# Tuning an antibody against an anti-sigma factor antagonist

The target is an anti-sigma factor antagonist from Bacteroidota: MKYELEEQDKYTIITLKQEKVDSSIAPDIKSKLVKMHAEGVGNLVIDLADVKYMDSSGLSALLVGNRLFTEDGGDFILCNISDHVMKLINISQLDKVLSIVQNKEEAVDLVYMNELEREFKKENPDGE

The starting antibody Fv, numbered sequentially along each chain: VH: QVQLVQSGAEVKKPGSSVKVSCKASGGTFSKFIISWVRQAPGQGLEWMGSIDLLKGETNYAQKFQGRVTITADESTSTAYMELSSLRSEDTAVYYCARLLVLVPYHWGQGTLVTVSS VL: DIQMTQSPSSVSASVGDRVTITCRASQGIRSYLNWYQQKPGKAPKLLIYAASNLLSGVPSRFSGSGSGTDFTLTISSLQPEDFATYYCQQFYSGYTFGQGTKVEIK

This is the structural model for those sequences.
């Protein structure tokens, strides 16, 4: 599986360098996500800009990642999703489960804004 | 990308009501928080209220409590703001904005409502 | 309600100038303050959130500082596209905007 990493203090971005995300690489993606979480990555952004095709195996791998990161109170954010992959997410009714933004810039803004919300809730437990 | 497109300008008489629409495209509308903000001519910005679609909750600024109603239709991805008992001082541009978490991030183009006798 | 007071009401400046706008809250709001730019006939545009965080895609000549009651927006070197009205807005309790600061060409 081909990918690029950008590691920052508050987040990591993994860019999948795969045109197809199907059963041939889904186990590798799942293994990588588990490894990154075990190594202490708290907030993860998945850049899908190069991904043109995905099947249910690929979505299952992303759901594993979503569960791993969000159950620990971290972020798991998808960005740069093609129309084809977005249709698959919608048909699977996963658009309400997964955190999806347009691009990397919005994803990074969301990581920081989610941290802001966590601080806000600590200071304003009855607040909006 | 999230885009918000509002309904067109309206001219209203005092005592009537206006309902402004805000149609969203992109994103997952059922998770949105939509705020309404107005701006009278030559004046600053004034928050009116919001709807949290995920929680099904509305919040209104005290000044507008009882006159404003904010609703949404998820089947059309459209939020609405209705202001009743209009007065001349309600003449303003009305904006919708989608919050990213706690912060207005995406804005509609604005809707001019003119209240004149 | 938390009152937000901006100063100055307007500033006349030349391209390349450093411009500083202040915003004061009537009570402590920690860092829960945003800055917006608005051009005539356009919706406000978010520049800075939570006092000092520059939104992605906003030029680095914009910066914000402050906490508690006193906040500052700085444009380090004014550009032609920066002539606009700027608003602060608190989100600590409800939402309240300052009255605006108009930045005009000298």
């Amino acid at each position: 599986m081909k990918y690029e990493l950008e590691e920052q203090d508050k987040y990591t971005i993994i860019t999948l360098k795969q045109e197809k995300v199907d059963s041939s690489i889904a186990p590798d993606i799942k293994s990588k996500l588990v490894k990154m979480h075990a190594e202490g990555v708290g907030n993860l952004v998945i850049d899908l800009a190069d991904v043109k095709y995905m099947d249910s195996s690929g979505l299952s791998a992303l759901l594993v990642g979503n569960r791993l990161f969000t159950e620990d109170g971290g972020d798991f954010i998808l960005c740069n999703i093609s129309d084809h992959v977005m249709k698959l997410i919608n048909i699977s009714q996963l658009d309400k489960v997964l955190s999806i933004v347009q691009n990397k810039e919005e994803a990074v803004d969301l990581v920081y804004m989610n941290e802001l919300e966590r601080e806000f809730k600590k200071e304003n437990p009855d607040g909006e | 990308q999230v885009q918000l497109v509002q309904s067109g300008a309206e001219v209203k008489k005092p005592g009537s009501s206006v309902k402004v629409s805000c149609k969203a495209s992109g994103g997952t509308f059922s998770k949105f928080i939509i705020s309404w903000v107005r701006q009278a001519p030559g004046q600053g910005l004034e928050w009116m209220g919001s709807i949290d679609l995920l929680k099904g909750e509305t919040n209104y600024a005290q000044k507008f409590q009882g006159r404003v109603t904010i609703t949404a239709d998820e089947s059309t991805s459209t939020a609405y703001m209705e202001l009743s008992s209009l007065r001349s001082e309600d003449t303003a541009v009305y904006y919708c904005a989608r919050l990213l978490v706690l912060v207005p991030y995406h804005w509609g183009q604005g809707t001019l409502v003119t209240v004149s006798s | 309600d938390i009152q937000m007071t901006q100063s100055p009401s307007s500033v006349s400046a030349s391209v390349g100038d450093r411009v500083t706008i202040t915003c004061r809250a009537s009570q402590g709001i920690r860092s829960y303050l945003n800055w917006y730019q608005q051009k005539p006939g356009k919706a406000p545009k978010l520049l800075i959130y939570a006092a000092s965080n520059l939104l992605s895609g906003v030029p680095s000549r914009f910066s914000g500082s402050g906490s508690g009651t006193d906040f500052t927006l700085t444009i380090s070197s004014l550009q032609p596209e920066d002539f606009a009205t700027y608003y602060c807005q608190q989100f600590y309790s409800g939402y309240t905007f300052g009255q605006g600061t108009k930045v005009e060409i000298k």

Every structure and binding effect here is a computed prediction, not a measurement.

## Mutant 1

With light-chain tyrosine 49 to serine and serine 56 to arginine, the antibody is predicted to perform far worse than the starting design, our first template. Framework Tyr49 rests against the target's helical Tyr112 and Met113, while Ser56 in CDR-L2 hydrogen-bonds to Asp109 and the Glu105 backbone. The mutant has no reliable pose, and either swap could be responsible.

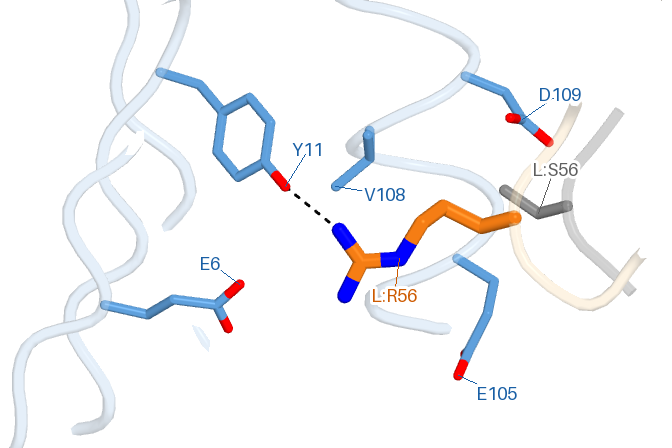
Light-chain serine 56 to arginine near target Glu105 and Asp109, with the old side chain gray, the new one orange and target residues blue. Throughout, dashed lines are the polar contacts of just the one model drawn; the text goes by what most predictions agree on, which may be fewer bonds.

## Mutant 2

Introducing heavy-chain glycine 27 to tyrosine and light-chain tyrosine 92 to asparagine improves predicted binding. Position 27 in CDR-H1 makes no lasting contact either way, and Asn92 in CDR-L3 grazes target Asn124 as well as the Phe120 that tyrosine brushed. Elsewhere, heavy-chain Glu74 gains a salt bridge to target Lys96, so the benefit may be indirect. Both swaps join the template.

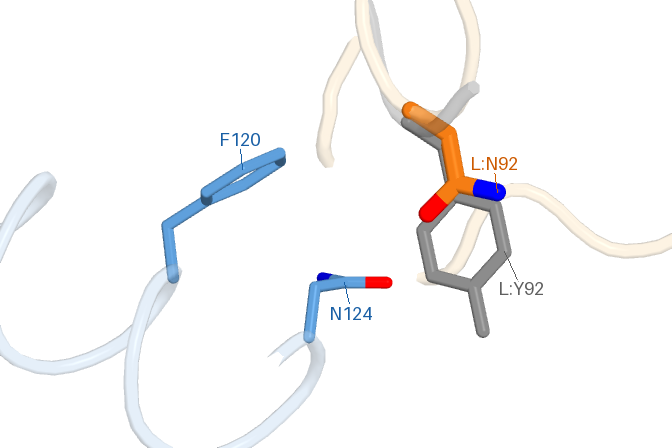
Light-chain tyrosine 92 to asparagine beside target Phe120 and Asn124.

## Mutant 3

Heavy-chain serine 30 to threonine with asparagine 59 to arginine probably binds about as well as the template. Position 30 in CDR-H1 still just brushes target Lys96. Arg59 in CDR-H2 finds a salt bridge to target Glu128, but the loss of the Glu74 bridge may offset it. Neither swap is kept.

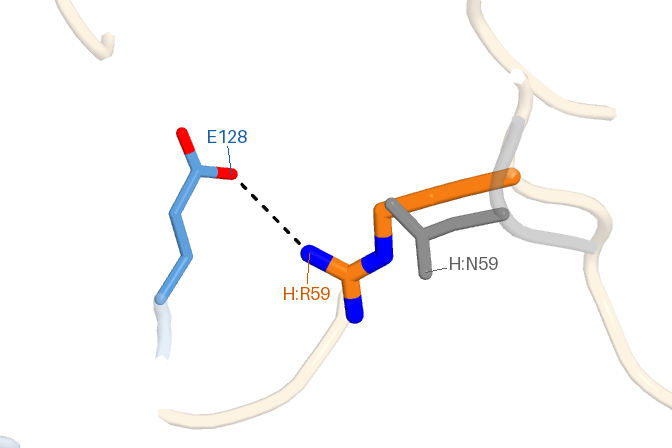
Heavy-chain asparagine 59 to arginine beside target Glu128.

## Mutant 4

Once light-chain tyrosine 49 to glutamate is in the sequence, expected affinity is far lower. No dependable pose emerges, and this time the swap acts alone. The target's Tyr112 and Met113 probably need the broad ring against them, and a small, charged replacement covers them poorly.

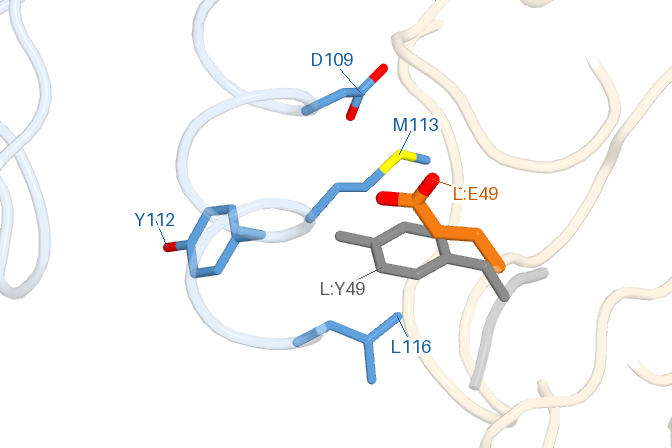
Light-chain tyrosine 49 to glutamate, laid onto the template's pose near target Tyr112 and Met113.

## Mutant 5

If the binder takes on light-chain leucine 55 to asparagine, its engagement will likely be impaired. This CDR-L2 leucine sits against target Asp109, which asparagine hardly reaches, and the Glu74 bridge also goes. Even beside an acid, a snug nonpolar fit seems worth more than polarity, so leucine stays.

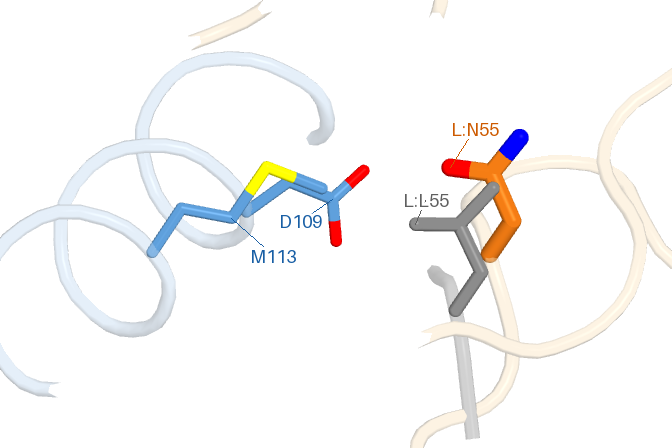
Light-chain leucine 55 to asparagine near target Asp109 and Met113.

## Mutant 6

Carrying heavy-chain valine 101 to serine, the binder is predicted to attach about as firmly as before. The CDR-H3 valine lies against target Met113 and Glu117; serine still touches Met113 and hydrogen-bonds to its backbone and to Glu117. Those bonds may merely repay lost nonpolar contact and a new, unfavorable approach of heavy-chain Lys55 to target Lys121. Valine remains.

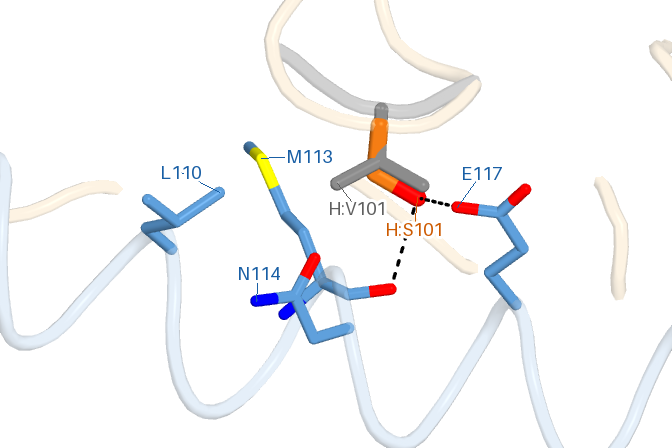
Heavy-chain valine 101 to serine beside target Met113 and Glu117.

## Mutant 7

Heavy-chain leucine 102 to tyrosine with tyrosine 105 to tryptophan performs far worse in the model. In the template's CDR-H3, Leu102 meets target Glu117 and Phe120, while Tyr105 lies across Glu106, Asp109 and Met113 and hydrogen-bonds to Asp109. The larger rings may crowd the helix, but without a trustworthy pose neither swap can be singled out.

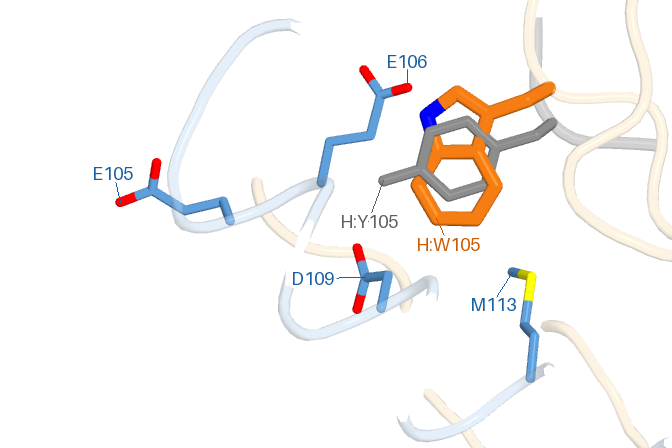
Heavy-chain tyrosine 105 to tryptophan near target Glu106, Asp109 and Met113.

## Mutant 8

Heavy-chain tyrosine 105 to glycine severely impairs predicted binding. With the side chain gone, position 105 loses its hold on the target and the antibody shifts. The tyrosine appears to anchor the whole arrangement.

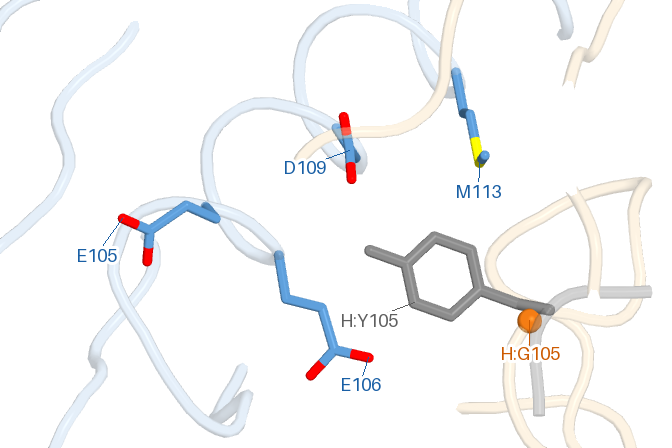
Heavy-chain tyrosine 105 to glycine near target Glu106, Asp109 and Met113.

## Mutant 9

Versus the template, heavy-chain tyrosine 105 to lysine probably makes the weaker binder. Lysine forms a salt bridge with target Asp109 but gives up the ring's packing against Glu106, Asp109 and Met113. Charge seems only a partial substitute for a side chain that both packs and hydrogen-bonds, and Tyr105 stays.

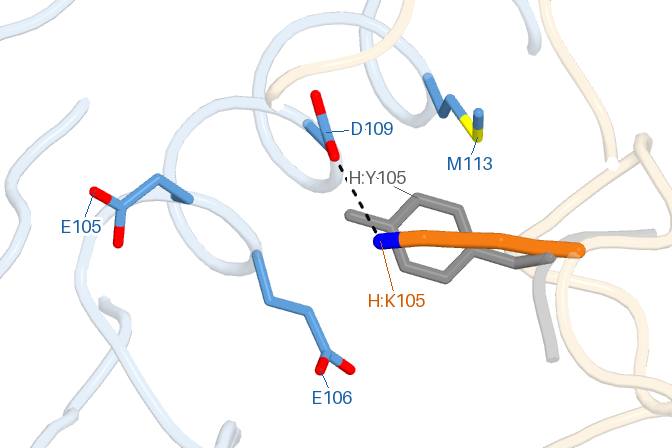
Heavy-chain tyrosine 105 to lysine near target Asp109 and Met113.

## Mutant 10

With light-chain alanine 50 to arginine, predicted affinity is higher. This CDR-L2 position keeps its contact with target Leu116 and adds a salt bridge to Glu117, so here charge plausibly helps because the local packing survives. Heavy-chain Thr28 also gains hydrogen bonds to the target's Ile100 backbone, though heavy-chain Lys31 and Leu100 lose some contacts. Arg50 enters the template.

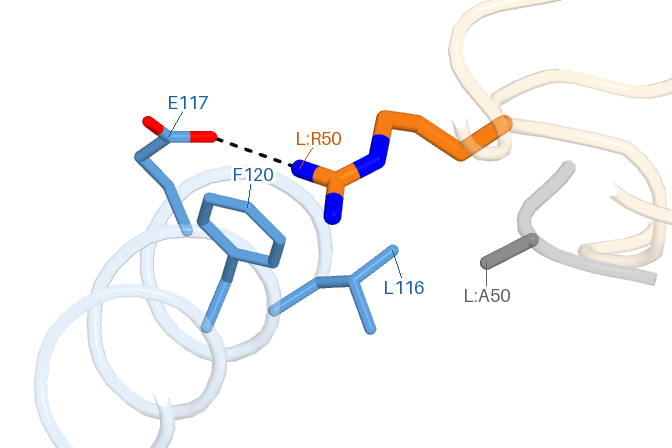
Light-chain alanine 50 to arginine beside target Leu116, Glu117 and Phe120.

## Mutant 11

Light-chain arginine 30 to lysine with tyrosine 32 to serine will likely enhance engagement. In CDR-L1, Lys30 keeps arginine's contact with target Phe120, trading a hydrogen bond to the Glu128 backbone for packing against Asn124. Ser32 gives up tyrosine's hydrogen bond to Glu117 and only skims Phe120.

Light-chain Arg50 now reaches Phe120 too, perhaps because the smaller residue leaves room, though the swaps' effects cannot be separated. Both are carried forward.

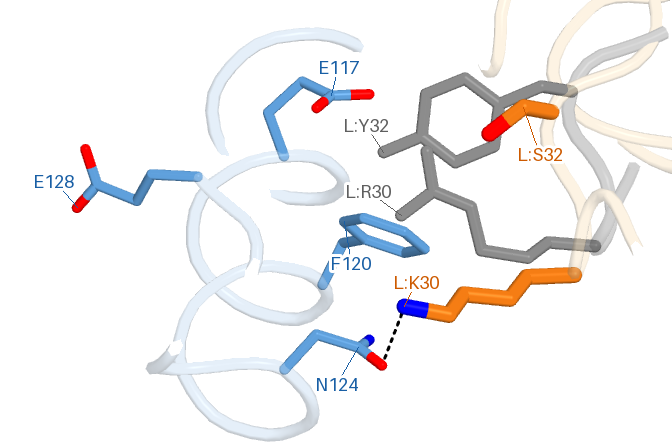
Light-chain arginine 30 to lysine and tyrosine 32 to serine near target Glu117, Phe120 and Asn124.

## Mutant 12

Carrying heavy-chain serine 30 to asparagine and light-chain tyrosine 49 to asparagine, the binder is expected to attach far less firmly. In the template, Ser30 now hydrogen-bonds to Asp95 in a target loop, and Tyr49 covers Met113 and Leu116. The mutant finds no convincing pose. That fits the earlier losses of Tyr49, although the heavy-chain swap may contribute.

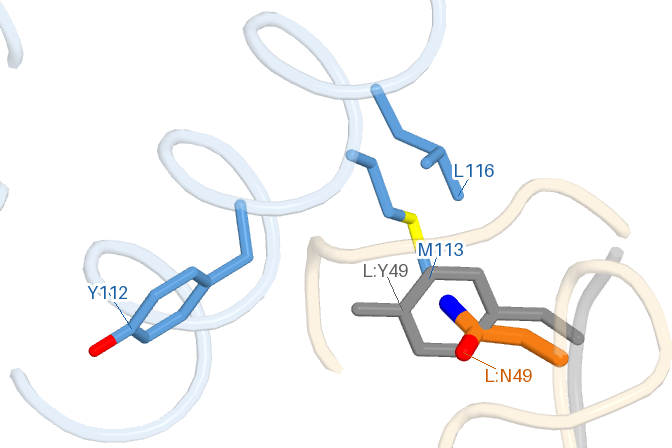
Light-chain tyrosine 49 to asparagine, laid onto the template's pose near target Met113 and Leu116.

## Mutant 13

Heavy-chain glycine 26 to arginine with threonine 28 to isoleucine is predicted to perform on a par with the template. In CDR-H1, Arg26 grazes target Asp83 instead of the patch around Ile100, and Ile28 loses threonine's packing and hydrogen bonds to the loop containing Leu98 and Ile100. Light-chain Tyr49 gains a hydrogen bond to target Glu117, but the contacts don't really explain the tie. The template is unchanged.

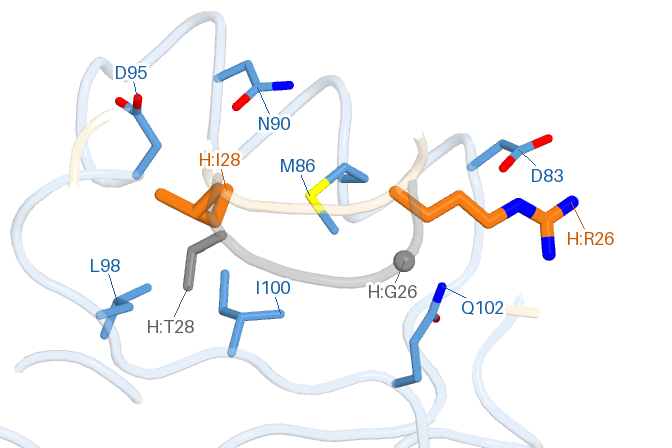
Heavy-chain glycine 26 to arginine and threonine 28 to isoleucine near target Asp83, Leu98 and Ile100.

## Mutant 14

Introducing light-chain lysine 30 to arginine and serine 32 to tryptophan impairs modelled binding. Arg30 moves to target Glu123, and Trp32 spreads over Leu116, Glu119, Phe120 and Glu123. However, light-chain Arg50 leaves Glu117 and Phe120 and pairs with Glu119. A large ring at 32 may displace this useful neighbor, though the swap at 30 could also matter. Neither is kept.

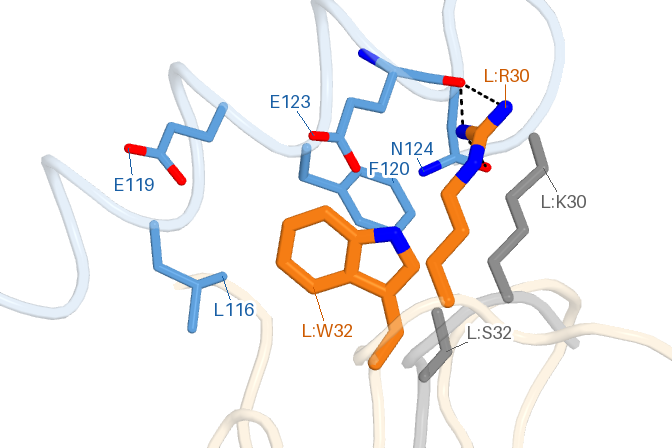
Light-chain lysine 30 to arginine and serine 32 to tryptophan near target Leu116, Phe120 and Glu123.

## What this target wants

Mutant 11 is the best overall, predicted to bind far better than the start. It carries heavy-chain Tyr27 and light-chain Lys30, Ser32, Arg50 and Asn92.

Final sequence: VH: QVQLVQSGAEVKKPGSSVKVSCKASGYTFSKFIISWVRQAPGQGLEWMGSIDLLKGETNYAQKFQGRVTITADESTSTAYMELSSLRSEDTAVYYCARLLVLVPYHWGQGTLVTVSS VL: DIQMTQSPSSVSASVGDRVTITCRASQGIKSSLNWYQQKPGKAPKLLIYRASNLLSGVPSRFSGSGSGTDFTLTISSLQPEDFATYYCQQFNSGYTFGQGTKVEIK

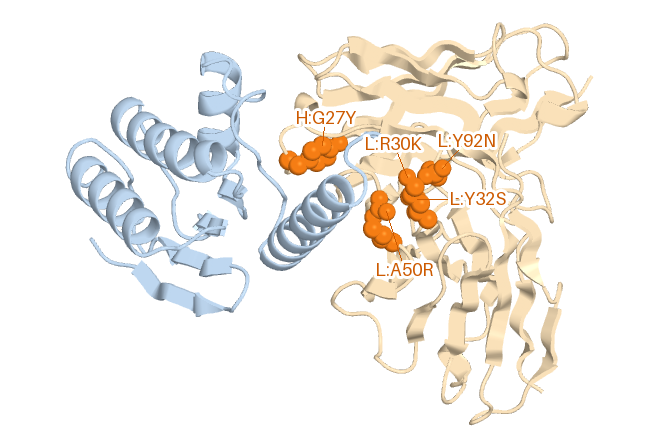
The final complex, with the target pale blue, the binder pale orange and side chains that differ from the start as orange spheres.

The predictions favor covering the target's helix from Glu105 to Phe120 with tyrosines at light-chain 49 and heavy-chain 105, supported by nonpolar light-chain Leu55 and heavy-chain Leu100 and Val103. Heavy-chain 101 accepts valine or serine. The helix's acids pair with heavy-chain Arg98 at Glu106, light-chain Ser56 at Asp109 and light-chain Arg50 at Glu117. Heavy-chain Thr28 and Ser30 hold the target's loop from Asp95 to Ile100, although Thr28 appears replaceable.

The predictions also favor Lys30 with a small residue at 32 in the light chain. They argue against removing either key tyrosine, enlarging heavy-chain 102 and 105 together, or trading good packing for charge or polarity at heavy-chain 105 and light-chain 55.